The target was the EexN family lipoprotein from Candidatus Enterovibrio escacola.

Target sequence: MFQYLRLLLLAIVLVGCGEATYDVDYYASHDTERLEKLDWCKKSMDRKLLTNCLNALDADTDIKIKKMFGDGFPRT

Starting nanobody, numbered sequentially rather than by an antibody scheme: EVQLVESGGGLVQAGGSLRLSCVASGILDENDLLAWYRQPPGNERDWVATIAVLVILYADSVKGRFTVSRDNAKNTLYLQMNSLEPEDTATYYCWDGDNKIWGQGTLVTVSS

All structures and binding outcomes here were computed, and none was checked by experiment.

## Trial 1: T50P

With T50P in CDR2, the nanobody was predicted to bind far worse than the starting design. Thr50 had only grazed the target's Ile65, Met68 and Phe69, whereas proline rested against Met68. That closer contact did not explain the loss, but proline lacks an amide hydrogen and restricts the backbone, so it may have strained the strand leading into the loop.

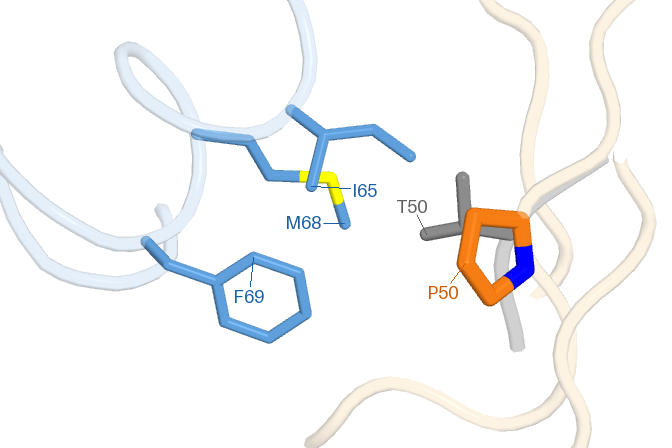
T50P beside the target's Ile65, Met68 and Phe69, with the old side chain in gray, the new one in orange and target residues in blue. These views use one predicted model apiece and draw its polar contacts as dashes; the text follows the consensus of the predictions, so the two can differ.

## Trial 2: D29G

D29G, in CDR1, was expected to give a weaker binder than the starting design. Asp29 had formed a salt bridge with the target's Lys42, and glycine kept no steady contact, suggesting that the charge pair was useful.

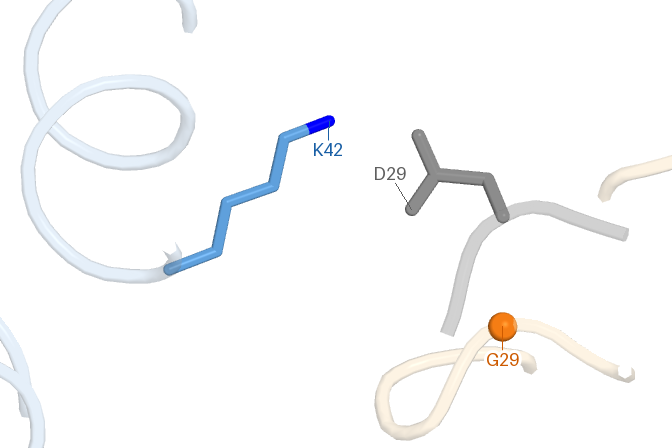
D29G with the target's Lys42.

## Trial 3: D29Y

The D29Y variant was predicted to bind much worse, and the starting design remained the incumbent. Tyrosine could not supply the negative charge that had paired with the target's Lys42. No reliable pose emerged, so any further cost of the bulky ring could not be traced.

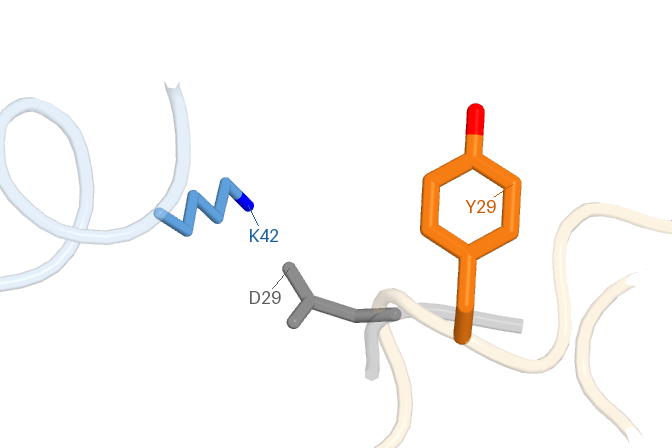
D29Y, laid onto the earlier design's pose, with the target's Lys42.

## Trial 4: L33Y

A far weaker binder was expected from L33Y, also in CDR1. Leu33 had lain against Lys64, Ile65 and Met68 on a target helix. The tyrosine variant could not be placed with confidence, leaving no dependable contacts to explain the result.

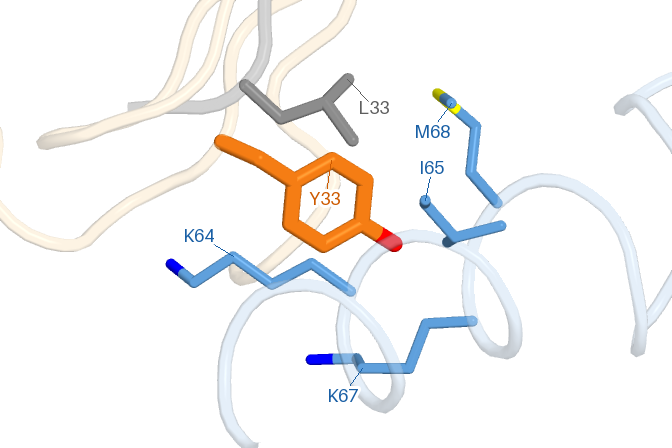
L33Y with the target's Lys64, Ile65, Lys67 and Met68.

## Trial 5: A52G

A52G, in CDR2, was predicted to bind better and became the incumbent. Ala52 had just brushed the target's Thr61, and glycine made no lasting contact, but the nanobody's Asn31 now reached the target's Leu57. Removing the methyl group may have let the loops settle more closely onto the helix.

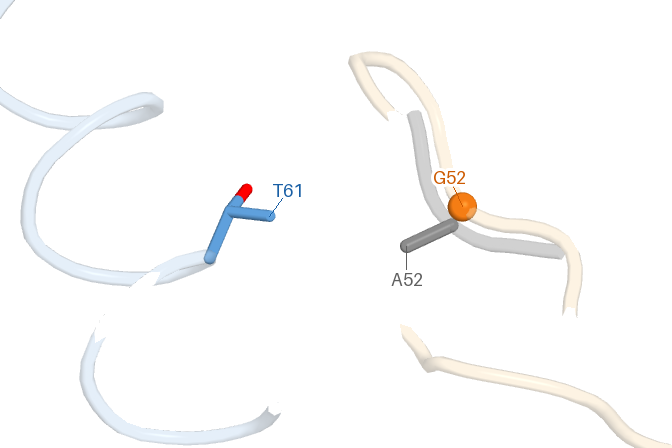
A52G with the target's Thr61.

## Trial 6: Y58T

After Y58T, the design was predicted to bind about as well as the incumbent, and the substitution was not kept. Neither side chain at this CDR2 position engaged the target steadily, which probably explained why the ring was dispensable.

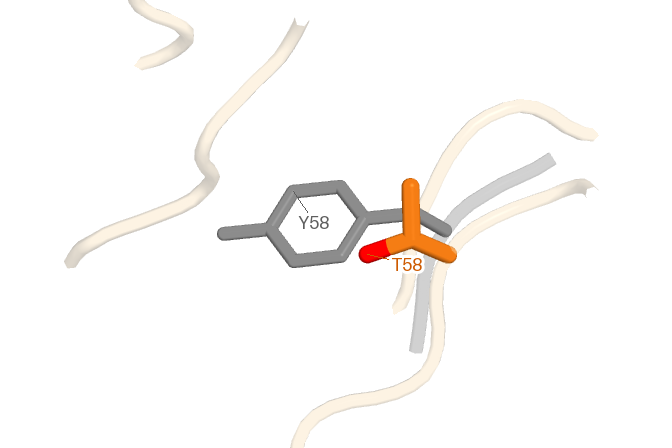
Y58T, with no target residue close enough to be drawn.

## Trial 7: G97L/N99L

The CDR3 pair G97L/N99L was expected to make a stronger binder, and both substitutions joined A52G in the incumbent. Where Gly97 had made no steady contact, leucine met the target's Lys64 and Met68, and the nanobody's Val55 gained contact with the target's Ile65. Position 99 stayed clear of the target before and after. Leucine suits methionine and the hydrocarbon stem of lysine, but the paired change left the credit unassigned.

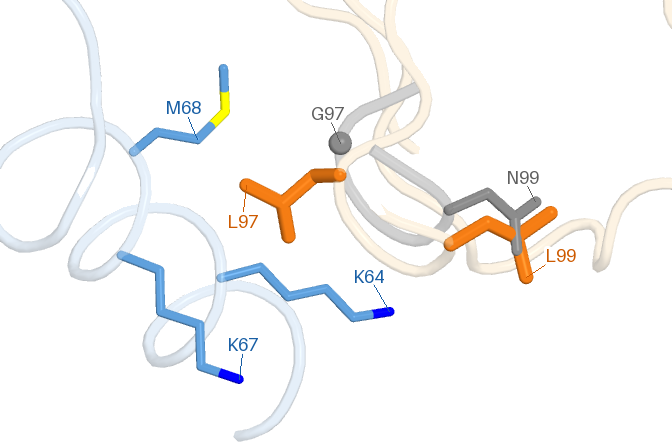
G97L/N99L with the target's Lys64, Lys67 and Met68.

## Trial 8: L97V

L97V left predicted binding essentially unchanged, so Leu97 stayed. The shorter valine still touched the target's Met68 but no longer reached Lys64, and the nanobody's Val55 lost the target's Ile65. Neither lost contact appeared essential.

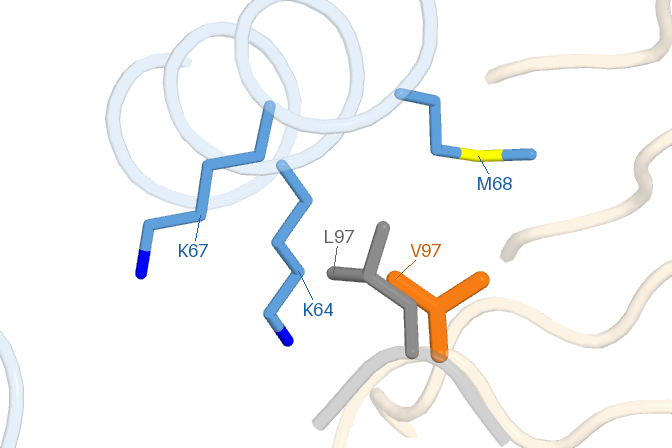
L97V with the target's Lys64, Lys67 and Met68.

## Trial 9: L54F

With L54F in CDR2, the design was predicted to bind far worse than the incumbent. Phenylalanine kept leucine's contacts with the target's Leu57 and Asp58 and added the target's own Leu54. Elsewhere, the target's Ile65 exchanged the nanobody's Val55 for the nanobody's Leu57, and the backbone hydrogen bond between the nanobody's Asn31 and the target's Lys64 disappeared. The larger ring may have shifted the surrounding interface.

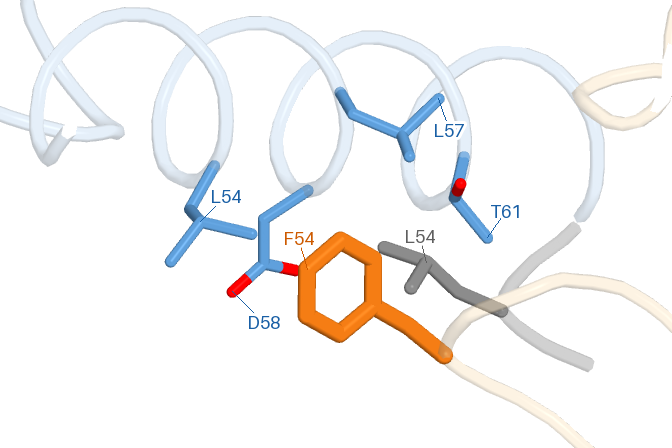
L54F with the target's Leu54, Leu57, Asp58 and Thr61.

## Trial 10: K100G

The K100G variant was expected to be neither a stronger nor a weaker binder, and the incumbent stood. This CDR3 position had no steady target contact as lysine or glycine. The nanobody's Val55 again slipped off the target's Ile65 at no evident cost.

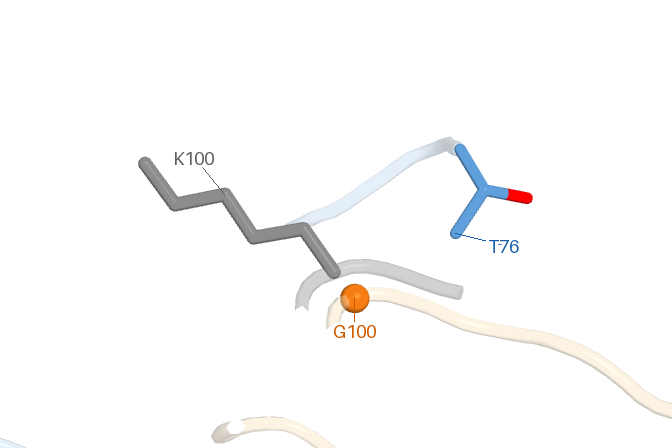
K100G with the target's Thr76.

## Trial 11: D32N/L97I

Together, D32N and L97I were predicted to bind worse and were set aside. Asn32 in CDR1 only skimmed the target's Lys64, as aspartate had, while Ile97 kept leucine's contacts with Lys64 and Met68. The nanobody's Val55 lost the target's Ile65, but that had been harmless before. Removing a negative charge near the lysine was one possible cause, though neither substitution was isolated.

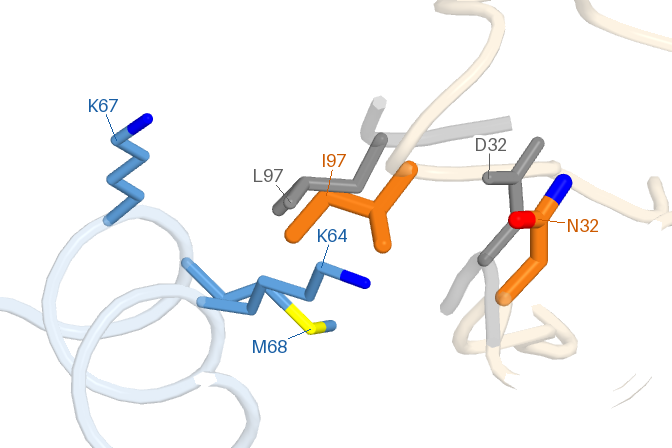
D32N/L97I with the target's Lys64, Lys67 and Met68.

## Trial 12: L33F

L33F was expected to yield a stronger binder and was carried forward in the new incumbent. Leucine had been touching the target's Lys64 and Ile65, and phenylalanine extended this patch to Thr61. The nanobody's Leu54 also gained Thr61, while its Asn31 and Val55 lost the target's Leu57 and Ile65, respectively. The broad nonpolar ring probably covered this face of the helix more fully.

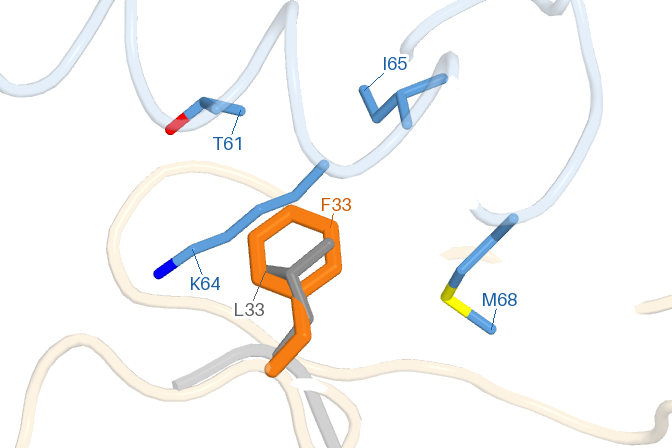
L33F with the target's Thr61, Lys64, Ile65 and Met68.

## Trial 13: V55Y

The design carrying V55Y in CDR2 was predicted to bind much worse than the incumbent. Valine had sat against the target's Thr61 and Arg75. Tyrosine kept both and added Ile65, and the nanobody's Leu57 gained the target's Phe69. The added contacts did not account for the loss, although the site may have accommodated a large, hydroxyl-bearing ring poorly.

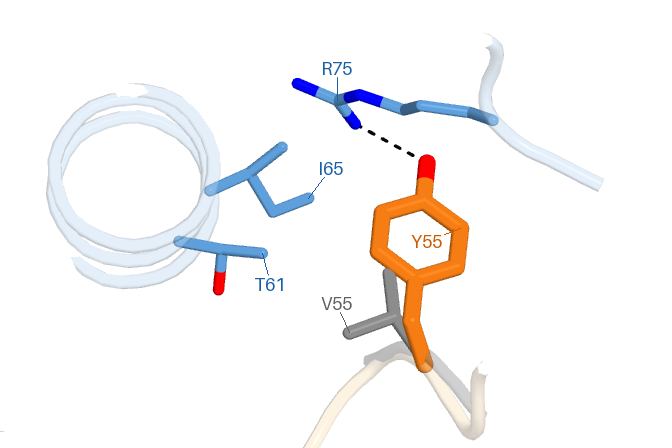
V55Y with the target's Thr61, Ile65 and Arg75.

## Trial 14: V55N

V55N was also expected to produce a far weaker binder, so Val55 remained. Asparagine lost the target's Arg75 and made only glancing contact with Thr61. Taken with the tyrosine result, this suggested that the position needed a side chain that was both compact and nonpolar.

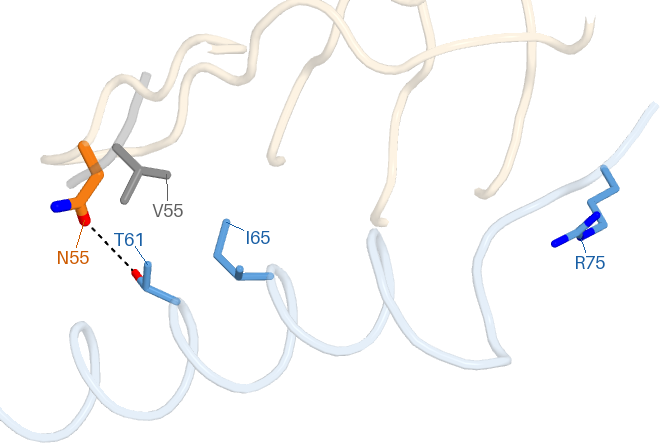
V55N with the target's Thr61, Ile65 and Arg75.

## Trial 15: F33Y

F33Y, which added only a hydroxyl group, was predicted to bind far worse. Tyrosine stayed against the target's Thr61 and Lys64 and formed a hydrogen bond to Thr61, but lost Ile65. The nanobody's Leu57 also left the target's Arg75, and its Asp98 lay less closely along Lys64. Since tyrosine had fared badly here in trial 4 as well, the hydroxyl seemed to cost more in burial or displacement than a hydrogen bond could repay.

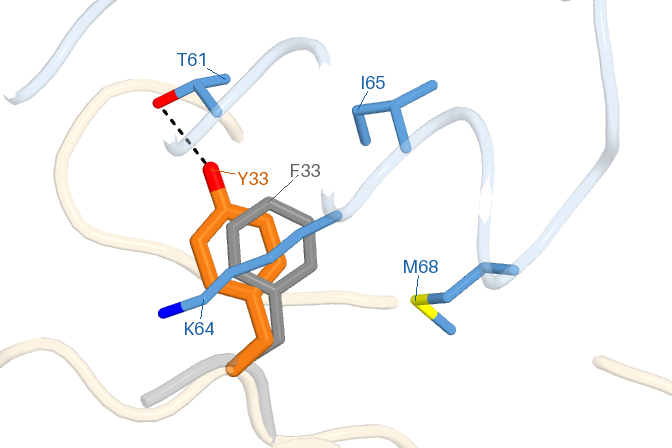
F33Y with the target's Thr61, Lys64, Ile65 and Met68.

## Trial 16: D32E/L54F

A much weaker binder was expected from D32E/L54F, and neither substitution was kept. Glu32, like aspartate, scarcely met the target's Lys64. Phe54 retained the target's Leu57 and Asp58 but traded Thr61 for the target's Leu54. The nanobody's Val55 and Asp98 lost packing against the target's Arg75 and Lys64, respectively. L54F alone had done similar harm in trial 9, making it the likelier cause, while the effect of D32E remained unknown.

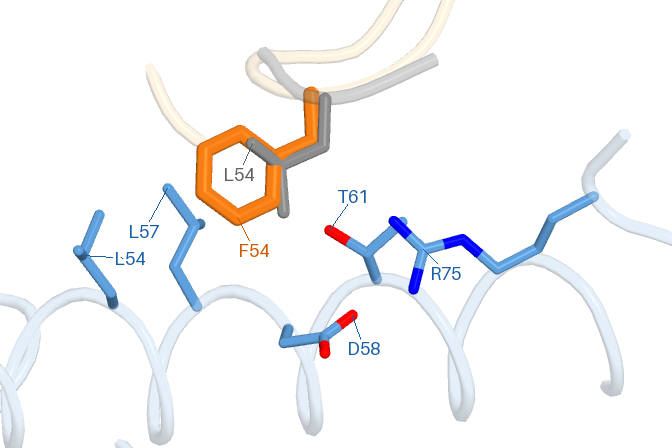
L54F with the target's Leu54, Leu57, Asp58, Thr61 and Arg75.

## Trial 17: D98A

With D98A in CDR3, the nanobody was predicted to bind worse than the incumbent. Asp98 had lain alongside the target's Lys64 and formed a salt bridge with it, and alanine did neither. A new contact between the nanobody's Phe33 and the target's Met68 apparently could not make up for the charge pair.

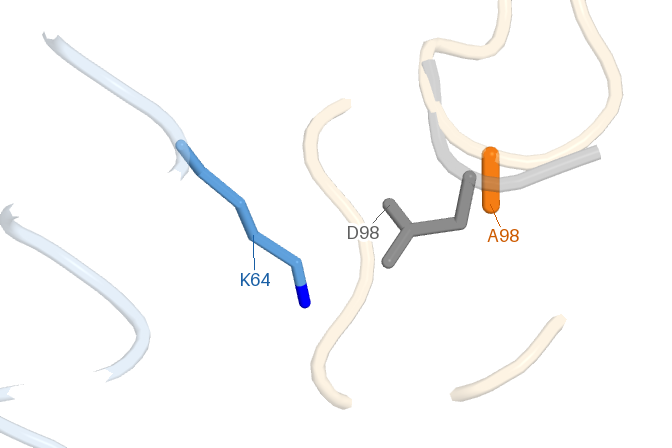
D98A with the target's Lys64.

## Trial 18: A35L

A35L, at the end of CDR1, was expected to give a weaker binder. Alanine had hardly reached the target's Met68, whereas leucine pressed against it, as did the framework's Trp47. However, the nanobody's Val55 and Leu57 both lost the target's Arg75, and that leucine lost Phe73 too. Extra bulk near Met68 may have eased CDR2 away from the target's C-terminal loop.

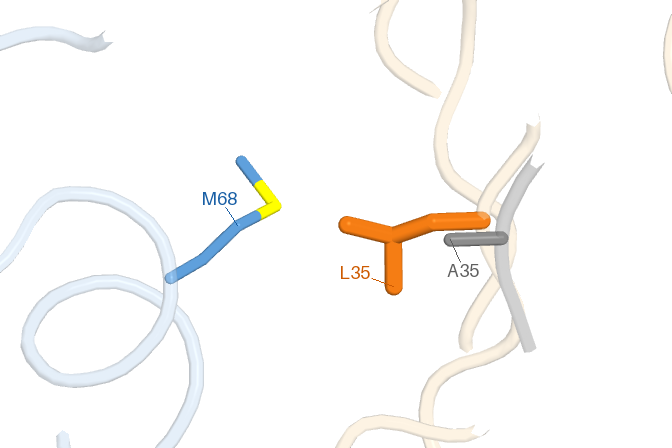
A35L with the target's Met68.

## Trial 19: L57D

The L57D variant was predicted to bind worse, leaving the incumbent in place. The nanobody's Leu57, in CDR2, had spanned the target's Ile65, Phe73 and Arg75. Aspartate kept only Phe73 and formed no salt bridge with the arginine, while the nanobody's Val55 lost the target's Thr61 and Arg75. This patch seemed to favor nonpolar surface over a complementary charge.

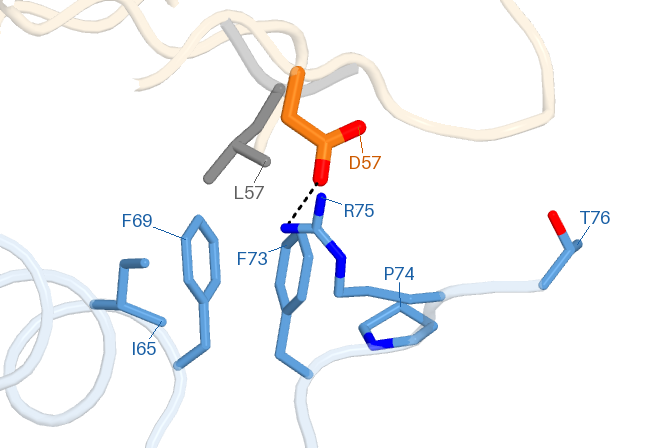
L57D with the target's Ile65, Phe69, Phe73, Pro74, Arg75 and Thr76.

## What the predictions favored

The best design carried L33F/A52G/G97L/N99L. It had a confidently modelled interface and was predicted to bind far better than the starting nanobody.

Final sequence: EVQLVESGGGLVQAGGSLRLSCVASGILDENDFLAWYRQPPGNERDWVATIGVLVILYADSVKGRFTVSRDNAKNTLYLQMNSLEPEDTATYYCWDLDLKIWGQGTLVTVSS

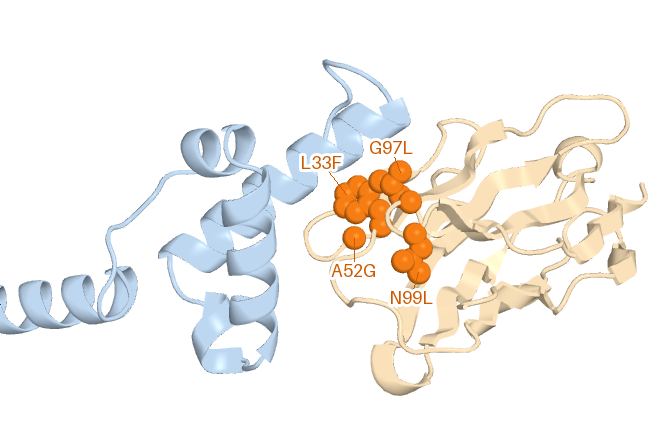
The whole final complex, with the target in pale blue, the nanobody in pale orange and the side chains that differ from the start as orange spheres.

The predictions favored close nonpolar coverage of the target's helix from Leu57 to Phe69 and the loop beyond it. On the nanobody, this meant phenylalanine at 33 over the target's Thr61, Lys64 and Ile65, leucine at 54, a compact valine at 55, and leucine at 57 reaching the target's Phe73 and Arg75. Leucine or valine served at 97 beside the target's Met68, and glycine was preferred to alanine at 52. The framework's Tyr37 and Trp47 also lined this surface but were never varied.

Around that core, the target's lysines called for acidic partners: the nanobody's Asp29 for Lys42 and Asp98 for Lys64. Its Glu30 paired with the target's Lys48, though that position went untested. Positions 58 and 100 tolerated the smaller residues tried.

The models argued against removing either salt-bridging aspartate, and against proline at 50, tyrosine at 33, extra bulk at 35, 54 or 55, and polar replacements at 55 or 57. A new local contact was often a poor bargain when neighboring residues lost theirs.